Designing a nanobody against a bacterial N-acetyltransferase domain-containing protein

Target sequence: MSPKTREAAEKGLPNALFTVTLYDKDRLIGMGRVIGDGGTVFQIVDIAVLKSYQGQGYGSLIMEHIMQYIKGVAVESTYVSLIADYPADKLYTKFGFIPTEPDSGGMYIKY

Starting nanobody, numbered sequentially along the chain: QVQLQESGGGLVQAGGSLRLSCAASGNIRSINSIGWYRQAPGKEREFVAAISKSGIMAYADSVKGRFTISRDNAKNTVYLQMNSLKPEDTAVYYCASALGKYWGQGTQVTVSS

Folding the sequences together gives this model.
């Protein structure tokens, strides 16, 4: 997970459209978030599973909850995107996500 | 071929507690996760919590810390313990399998102020 300052987290986290967290007993082992305007554009962010729990299907479990949320709110022309860090792109392909290359690419600025 | 039956709903004052049960029966071997969704009047159905056979729990942020999901695999029953109830928790609560293939008929929870 990319580090975030406390200030950015305080501004941003209350505005997520959907957040799911996974627990093994009291241990937080994974999460995922959806941000966006609720209709035209959604972005999936902060998909993370603790290293010791990876490879056991928990990334897929998080995505199943996210996609069930999106399915319940998406309408015609809704666009859902994410930035896939390799090799996690294989997880997202299973849910129908398609690379934008070669027609377009991702671009970023970090402050 | 899978039936999910909720029970435990009712009327409770704000700050109170309720425990919902979801009994699964039928051809249940293919079902890993069982969970809860809720729908208030005029609102979309929203995820509440789910638990897998191995005990991995998923929670929506709105209920984390107040609701606890648990599972008794011997009885094929999943429980939702709801504490510190608020009027905003008023909804029909549905038990559902993973991916939403099987749904119960729902149980009404009403939290009065």
């Amino acid at each position: 997970m990319s580090p975030k300052t406390r200030e950015a987290a305080e501004k941003g986290l209350p505005n997520a459209l959907f957040t799911v967290t996974l627990y093994d007993k009291d241990r937080l082992i994974g999460m995922g978030r959806v941000i966006g305007d609720g209709g035209t554009v959604f972005q999936i962010v902060d998909i993370a599973v603790l290293k010791s729990y990876q490879g056991q299907g928990y990334g897929s479990l998080i995505m199943e909850h996210i996609m069930q949320y999106i399915k319940g709110v998406a309408v015609e022309s809704t666009y859902v995107s994410l930035i896939a860090d390799y090799p996690a792109d294989k997880l997202y392909t299973k849910f129908g996500f398609i690379p934008t290359e070669p027609d377009s690419g991702g671009m970023y600025i970090k402050y | 071929q899978v039936q999910l039956q909720e029970s435990g709903g009712g009327l409770v004052q704000a700050g109170g507690s309720l425990r919902l049960s979801c009994a699964a029966s039928g051809n249940i071997r293919s079902i890993n996760s069982i969970g809860w969704y809720r729908q208030a009047p005029g609102k979309e159905r929203e995820f509440v919590a789910a638990i897998s056979k191995s005990g991995i729990m998923a929670y929506a942020d709105s209920v984390k810390g107040r609701f606890t999901i648990s599972r008794d695999n011997a009885k094929n029953t999943v429980y939702l313990q709801m504490n510190s109830l608020k009027p905003e928790d008023t909804a029909v609560y549905y038990c559902a399998s993973a991916l939403g293939k099987y749904w119960g008929q729902g149980t009404q929870v009403t939290v009065s102020s």

Every structure and every effect on binding described here comes from computation, not from an experiment.

1. Should we prioritize a mutant with G to E at position 55 and I to R at position 56? Result: No, predicted binding falls sharply, and the starting sequence remains the parent. In the parent's CDR2, G55 grazes target Y23, while I56 rests against target D24, I29 and Y58. The mutant cannot be placed reliably on the target. A long, charged arginine may suit this partly hydrophobic patch poorly, though the glutamate could also be responsible.

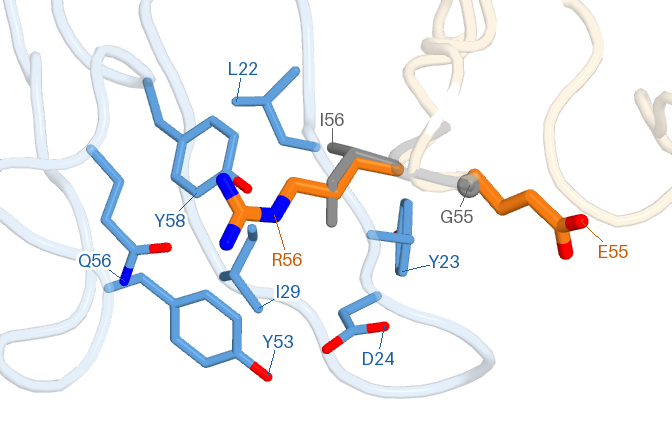
Mutations I to R at 56 and G to E at 55, laid onto the parent's pose near target Y23, D24, I29 and Y58, with old side chains gray, new ones orange and target residues blue. Only one of the repeated predictions is pictured each time, with dashes for its possible hydrogen bonds; a bond that most other predictions lack is treated as absent in the text.

2. Is binding better after N to R at position 32, M to L at position 57 and L to F at position 99? Result: Yes, it is predicted to be far better, and this mutant becomes the parent sequence. In CDR1, R32 forms a salt bridge with target E64, where asparagine had no steady partner. In CDR3, L99 met only E64, but the broad ring of F99 covers L61, E64, H65 and Q68 on the target's helix. In CDR2, L57 keeps the backbone hydrogen bond to target Y23 but gives up methionine's packing on Y23 and K25, while binder I56 gains target L22 and L61. The salt bridge and ring plausibly drive the gain, though neither is tested alone.

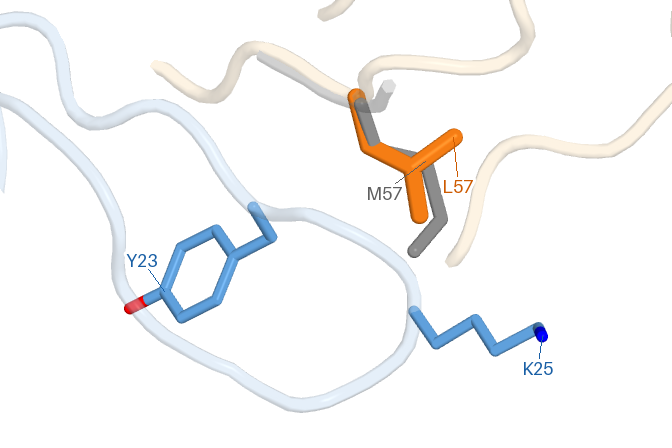
M to L at position 57, beside target Y23 and K25.

3. True or false: R to H at position 32, with A to N at position 50, strengthens binding. Result: False; predicted binding gets much weaker, so the parent stays. Histidine, shorter and mostly uncharged, loses the salt bridge to target E64. In CDR2, N50 presses against target H65, which alanine only brushed. That added contact apparently cannot replace the charge pair, and may itself crowd the interface.

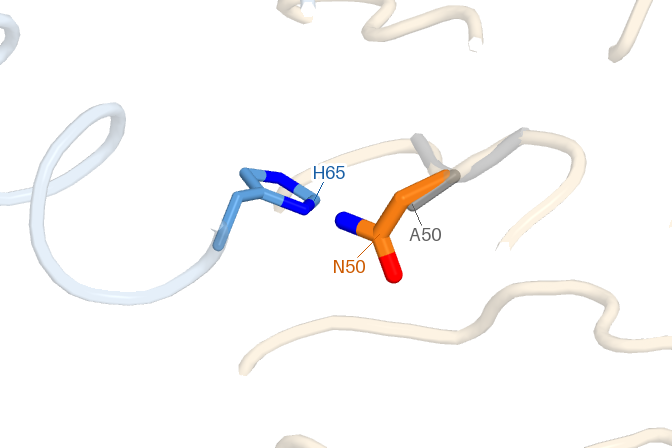
A to N at position 50, beside target H65.

4. Does L to R at position 57, with F to P at position 99, hurt or help? Result: It hurts predicted binding badly, and both mutations are dropped. R57 retains the hydrogen bond to target Y23, which needs only the backbone. P99 just skims target Q68, giving up the ring's broad hold on the helix, and binder I56 loses target L22 and L61. The lost packing is the likeliest cause.

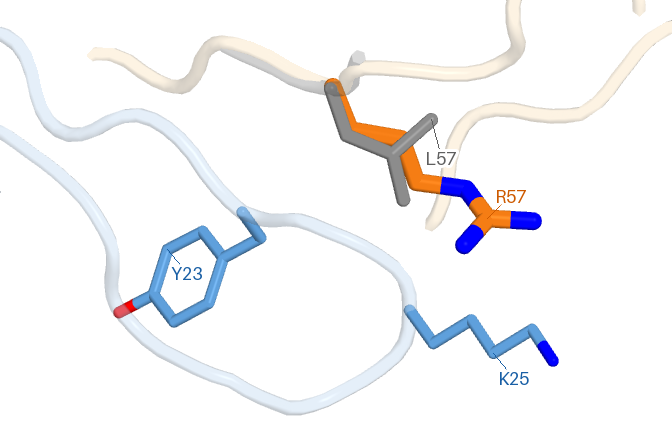
L to R at position 57, near target Y23 and K25.

5. If we make L to I at position 57 and Y to W at position 59, do we lose affinity? Result: Yes, predicted affinity falls, and we keep the parent. Both CDR2 positions retain their backbone pairing with the target strand, at Y23 and T21 respectively. W59 still packs on Y23, and framework K64 gains a hydrogen bond to it. However, tyrosine's additional hydrogen bond to T21 disappears, as does binder I56's packing on target L22 and L61. The new shapes may seat the loop less well.

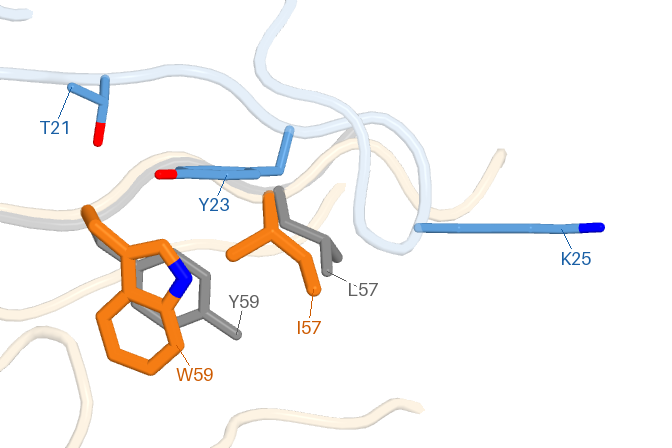
Y to W at 59 and L to I at 57, along target T21, Y23 and K25.

6. Does K to R at position 53, with S to N at position 54, favour or disfavour binding? Result: Neither, according to the prediction, so the parent stands. CDR2 position 53 has no lasting target contact with either positive residue, and N54 brushes target Y58 just as serine did. These conservative swaps at the rim seem to have little to gain or lose.

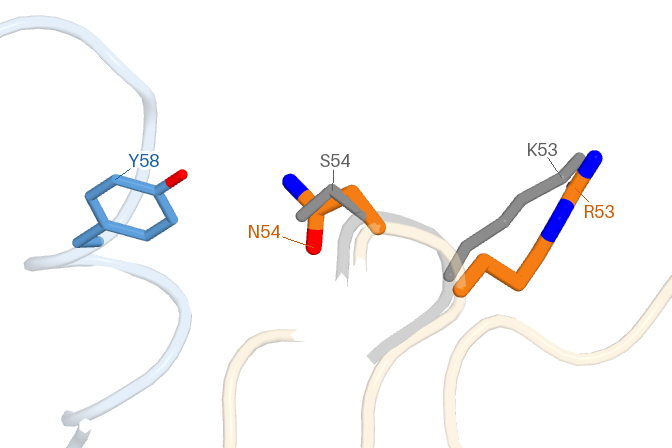
S to N at 54 and K to R at 53, shown with target Y58.

7. Should we prioritize S to E at position 54, L to I at position 57 and F to H at position 99? Result: No, predicted binding drops steeply, and the parent is retained. E54 gains a hydrogen bond to target Y58, binder R32 gains one to the backbone of target G57, and I57 preserves the backbone pairing. But the smaller, more polar H99 only grazes target E64 and Q68. Binder I56 also loses target L61, and framework D61 loses a backbone bond to target T19. The new hydrogen bonds apparently fail to offset these losses.

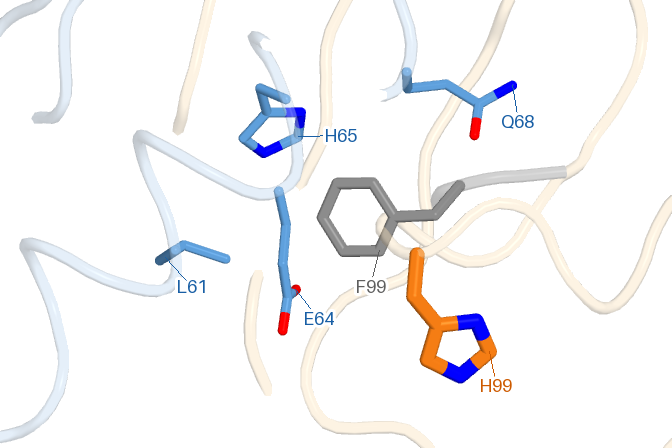
F to H at position 99, facing target L61, E64, H65 and Q68.

8. Is binding better after S to F at position 54, L to N at position 57 and G to D at position 100? Result: No, it is predicted to be far worse, and nothing carries forward. In the parent, S54 lightly touches target Y58, L57 pairs with Y23, and G100 in CDR3 skims Q68. No dependable pose emerges for the mutant, so contacts cannot tell us whether the added bulk, polarity or charge is responsible.

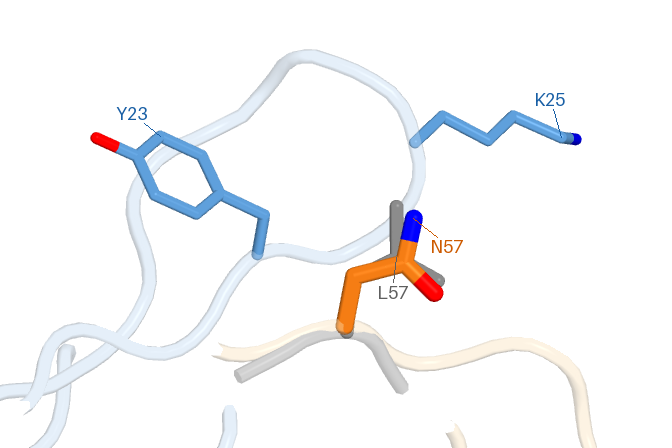
L to N at position 57, laid onto the parent's pose beside target Y23 and K25.

9. True or false: A to P at position 58, with G to A at position 100, strengthens binding. Result: False; predicted binding is much weaker, and the parent remains. Binder A58 packs on target H65 and lies between the CDR2 residues that pair with the target strand, while G100 sits close to target Q68. The mutant's placement is uncertain. Proline may distort the paired backbone, or position 100 may need glycine's small size and flexibility.

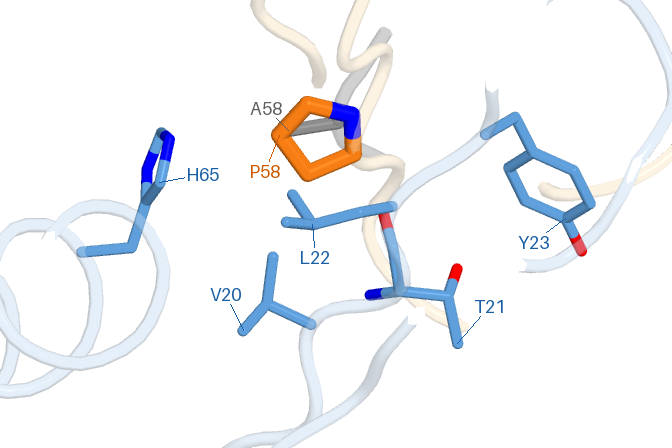
A to P at position 58, laid onto the parent's pose near target V20 to Y23 and H65.

10. Does S to I at position 33, with A to N at position 98, hurt or help? Result: Neither; predicted binding is about the same, and the parent is kept. In CDR1, I33 just reaches target L61 and H65, where serine had no steady contact. CDR3 position 98 engages the target neither before nor after. Framework Y37 gains a hydrogen bond to target Q68, but these small additions bring no clear benefit.

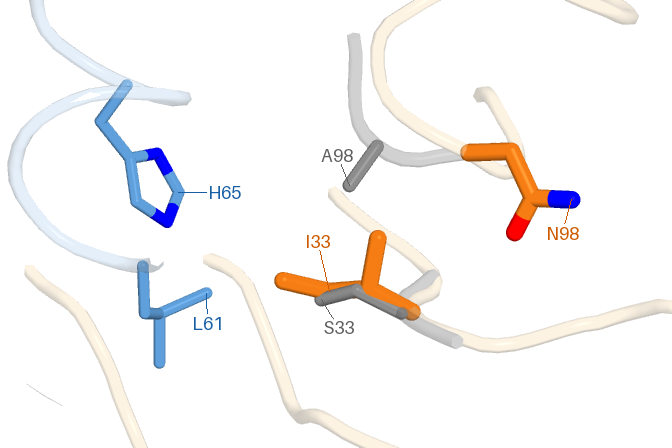
S to I at 33 and A to N at 98, shown with target L61 and H65.

11. If we make S to N at position 54, L to R at position 57 and F to V at position 99, do we lose affinity? Result: Yes, predicted affinity falls a long way, so the parent stays. N54 still brushes target Y58, and R57 still pairs with Y23. V99 retains only target E64 from the ring's former patch, and binder I56 loses target L61. Valine is hydrophobic but probably too small to cover this surface, although R57 may share the blame.

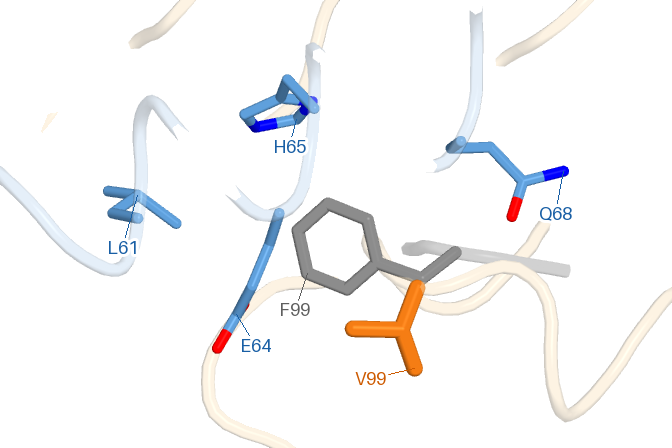
F to V at position 99, facing target L61, E64, H65 and Q68.

12. Does S to T at position 52, with S to N at position 54, favour or disfavour binding? Result: It favours predicted binding, and this mutant becomes the parent sequence. In CDR2, T52, with its extra methyl group, lightly touches target L61, where serine had no steady contact, while N54 loses touch with target Y58. Framework Y37 gains a hydrogen bond to target Q68, but binder I56 loses target L22 and L61. Mutant 6 carried N54 without benefit, which points toward threonine, though these mixed contacts do not fully explain the gain.

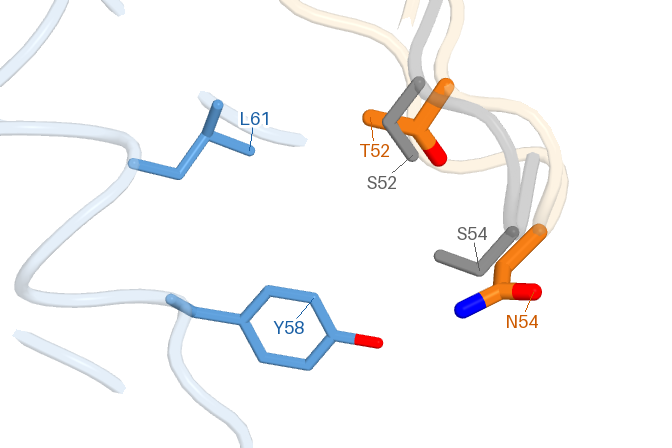
S to T at 52 and S to N at 54, near target Y58 and L61.

13. Should we prioritize A to L at position 50 and Y to W at position 59? Result: No, predicted binding falls sharply, and both are set aside. L50 packs on target L61 and H65, far more than alanine's light touch, and W59 keeps tyrosine's contacts with T21 and Y23. Framework Y37 and K64 gain hydrogen bonds to target H65 and Y23, respectively. Yet binder A58 loses H65, and F99 loses Q68. Extra bulk at 50 may displace its neighbours, but W59 also appeared in an earlier weakened mutant.

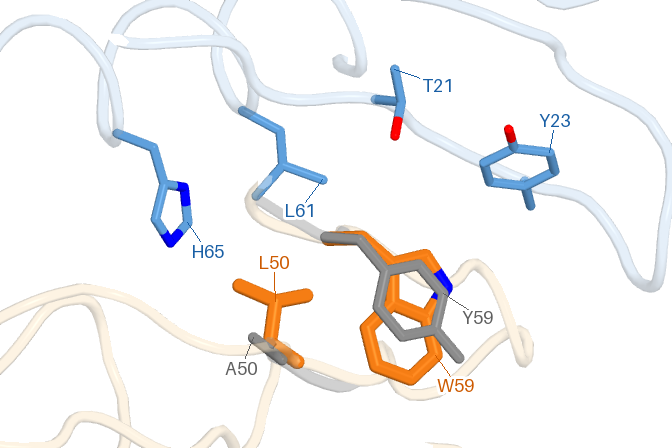
Y to W at 59 and A to L at 50, with target T21, Y23, L61 and H65.

14. Is binding better after G to E at position 55, L to V at position 57 and F to Y at position 99? Result: No, it is predicted to be much worse, and the parent holds. E55 grazes target Y23 as glycine did, V57 keeps the backbone pairing, and binder N54 gains a hydrogen bond to target Y58. Y99 packs on and hydrogen-bonds to target E64 but abandons L61, H65 and Q68. Binder A58 and D61 lose their packing on target H65 and T19, respectively. The hydroxyl may draw the ring away from its broader seat.

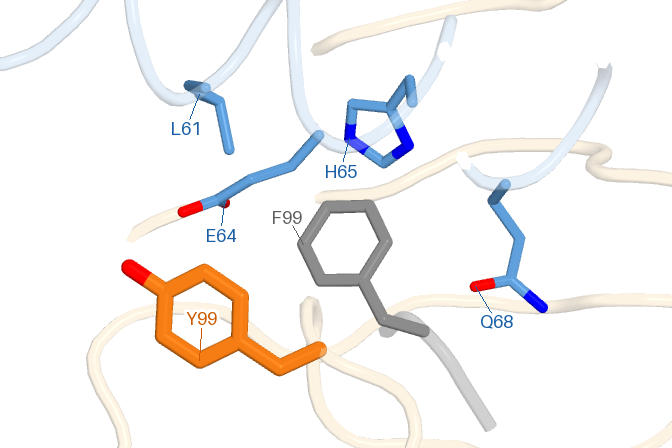
F to Y at position 99, facing target L61, E64, H65 and Q68.

15. True or false: I to V at position 28, with S to I at position 33, strengthens binding. Result: False; predicted binding weakens greatly, and the parent is unchanged. CDR1 position 28 has no steady target contact with either residue, and I33 again skims target L61 and H65. Binder Y37 loses its hydrogen bond to target Q68, and F99 loses target L61. Since I33 was tolerated in mutant 10, V28 may disturb the loop, but the contacts hardly account for so large a fall.

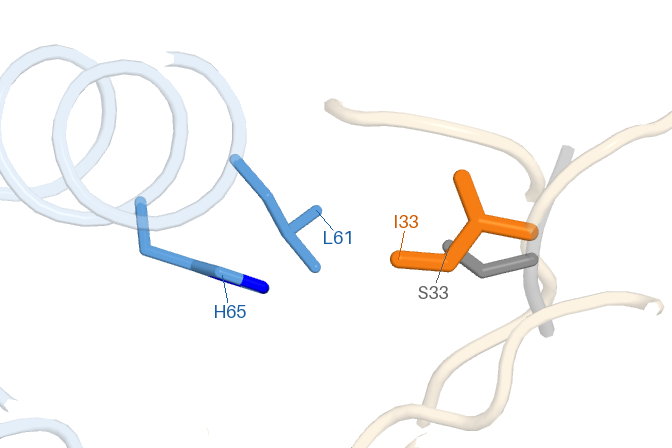
S to I at position 33, near target L61 and H65.

16. Does R to K at position 32, with L to V at position 57, hurt or help? Result: It hurts predicted binding, so the parent is retained. K32 preserves the salt bridge to target E64, and V57 adds packing on target Y23 to its backbone bond. Still, binder Y37 loses its hydrogen bond to target Q68, and F99 loses target L61. Either lysine's different geometry or valine's branching near the backbone could shift the fit.

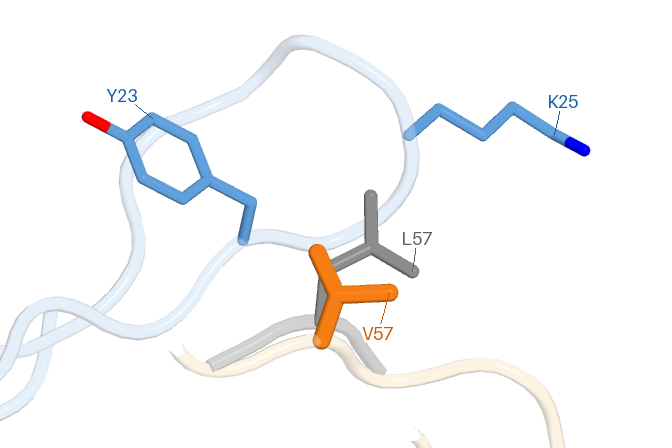
L to V at position 57, beside target Y23 and K25.

17. If we make R to S at position 32, I to F at position 56 and F to L at position 99, do we lose affinity? Result: Yes, the predicted loss is large, and we keep the parent. The mutant has no trustworthy pose. Serine cannot form the salt bridge to target E64, leucine covered less of the helix in the starting design, and phenylalanine may overfill isoleucine's place against target D24, I29 and Y58. Any of these could contribute.

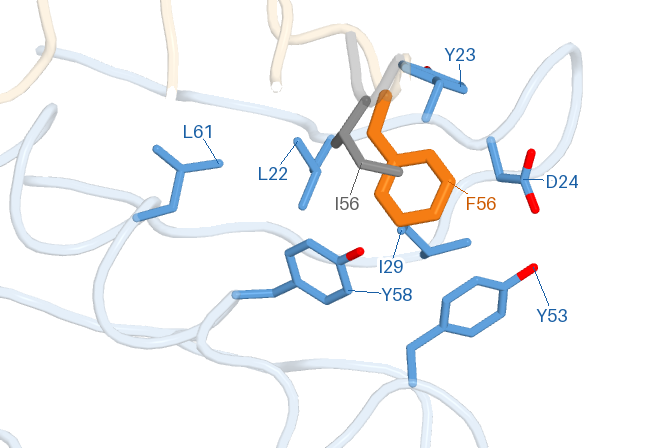
I to F at position 56, among target L22, D24, I29, Y58 and L61.

18. On the current parent, does S to I at position 33, with A to N at position 98, favour or disfavour binding? Result: It favours predicted binding, and both mutations are adopted. As before, I33 brushes target L61 and H65, and N98 has no steady partner. Now binder T52 packs on L61 and the backbone of F99 hydrogen-bonds to target Q68, although F99 loses L61 and binder A58 loses H65. This pair was neutral in mutant 10, so its benefit seems indirect and dependent on the parent now carrying T52 and N54.

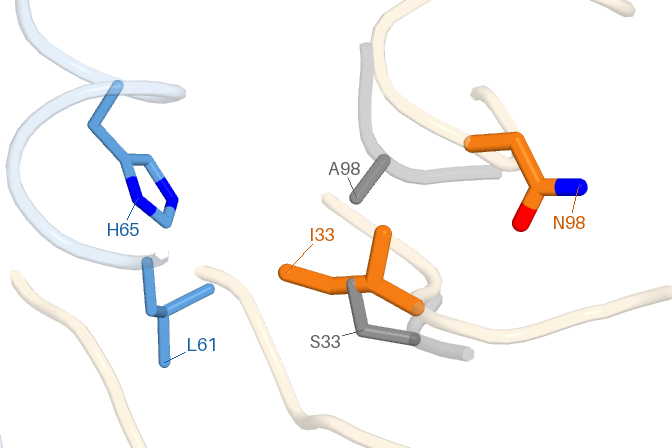
S to I at 33 and A to N at 98, near target L61 and H65.

The best design overall is mutant 18, with a confidently modelled interface and far better predicted binding than the start. It carries R32, L57 and F99 from mutant 2, T52 and N54 from mutant 12, and finally I33 and N98.

Final sequence: QVQLQESGGGLVQAGGSLRLSCAASGNIRSIRIIGWYRQAPGKEREFVAAITKNGILAYADSVKGRFTISRDNAKNTVYLQMNSLKPEDTAVYYCASNFGKYWGQGTQVTVSS

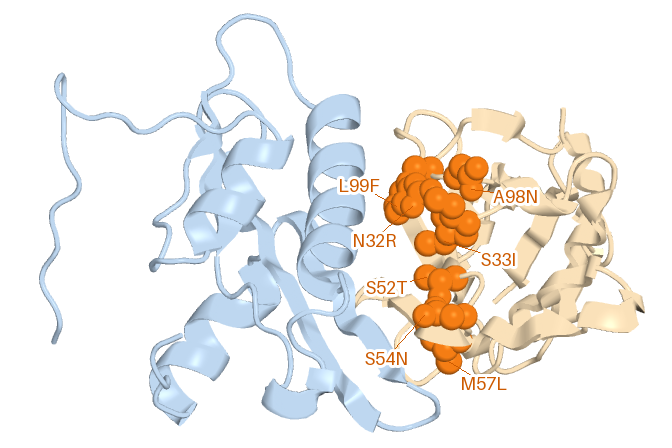
The whole final complex, with the target pale blue, the binder pale orange and side chains that differ from the start as orange spheres.

What does this target want from a binder? The predictions favour gripping a strand and a helix together. Along the strand, binder L57, Y59 and D61 pair their backbones with target Y23, T21 and T19, while binder Y59 and K64 pack on Y23. Leucine at 57 and tyrosine at 59 are the preferred side chains, and isoleucine at 56 supplies a branched hydrophobic group against target D24, I29 and Y58.

On the helix, the predictions favour a long positive side chain at 32, preferably arginine, for target E64, and a nonpolar phenylalanine ring at 99 across E64, H65 and Q68. A compact threonine at 52 meets target L61. The framework contributes aromatic rings too, with Y37 on target Q68 and F47 on target F18 and H65.

The predictions argue against smaller or more polar residues at 99, lost charge at 32, added bulk at 50 or 59, charge or a ring at 56, proline at 58, and replacing G55 or G100. These warnings all come from combined mutations, so individual blame is uncertain. Overall, they favour preserving broad packing over adding an isolated hydrogen bond, and judging each mutation in the sequence that will carry it.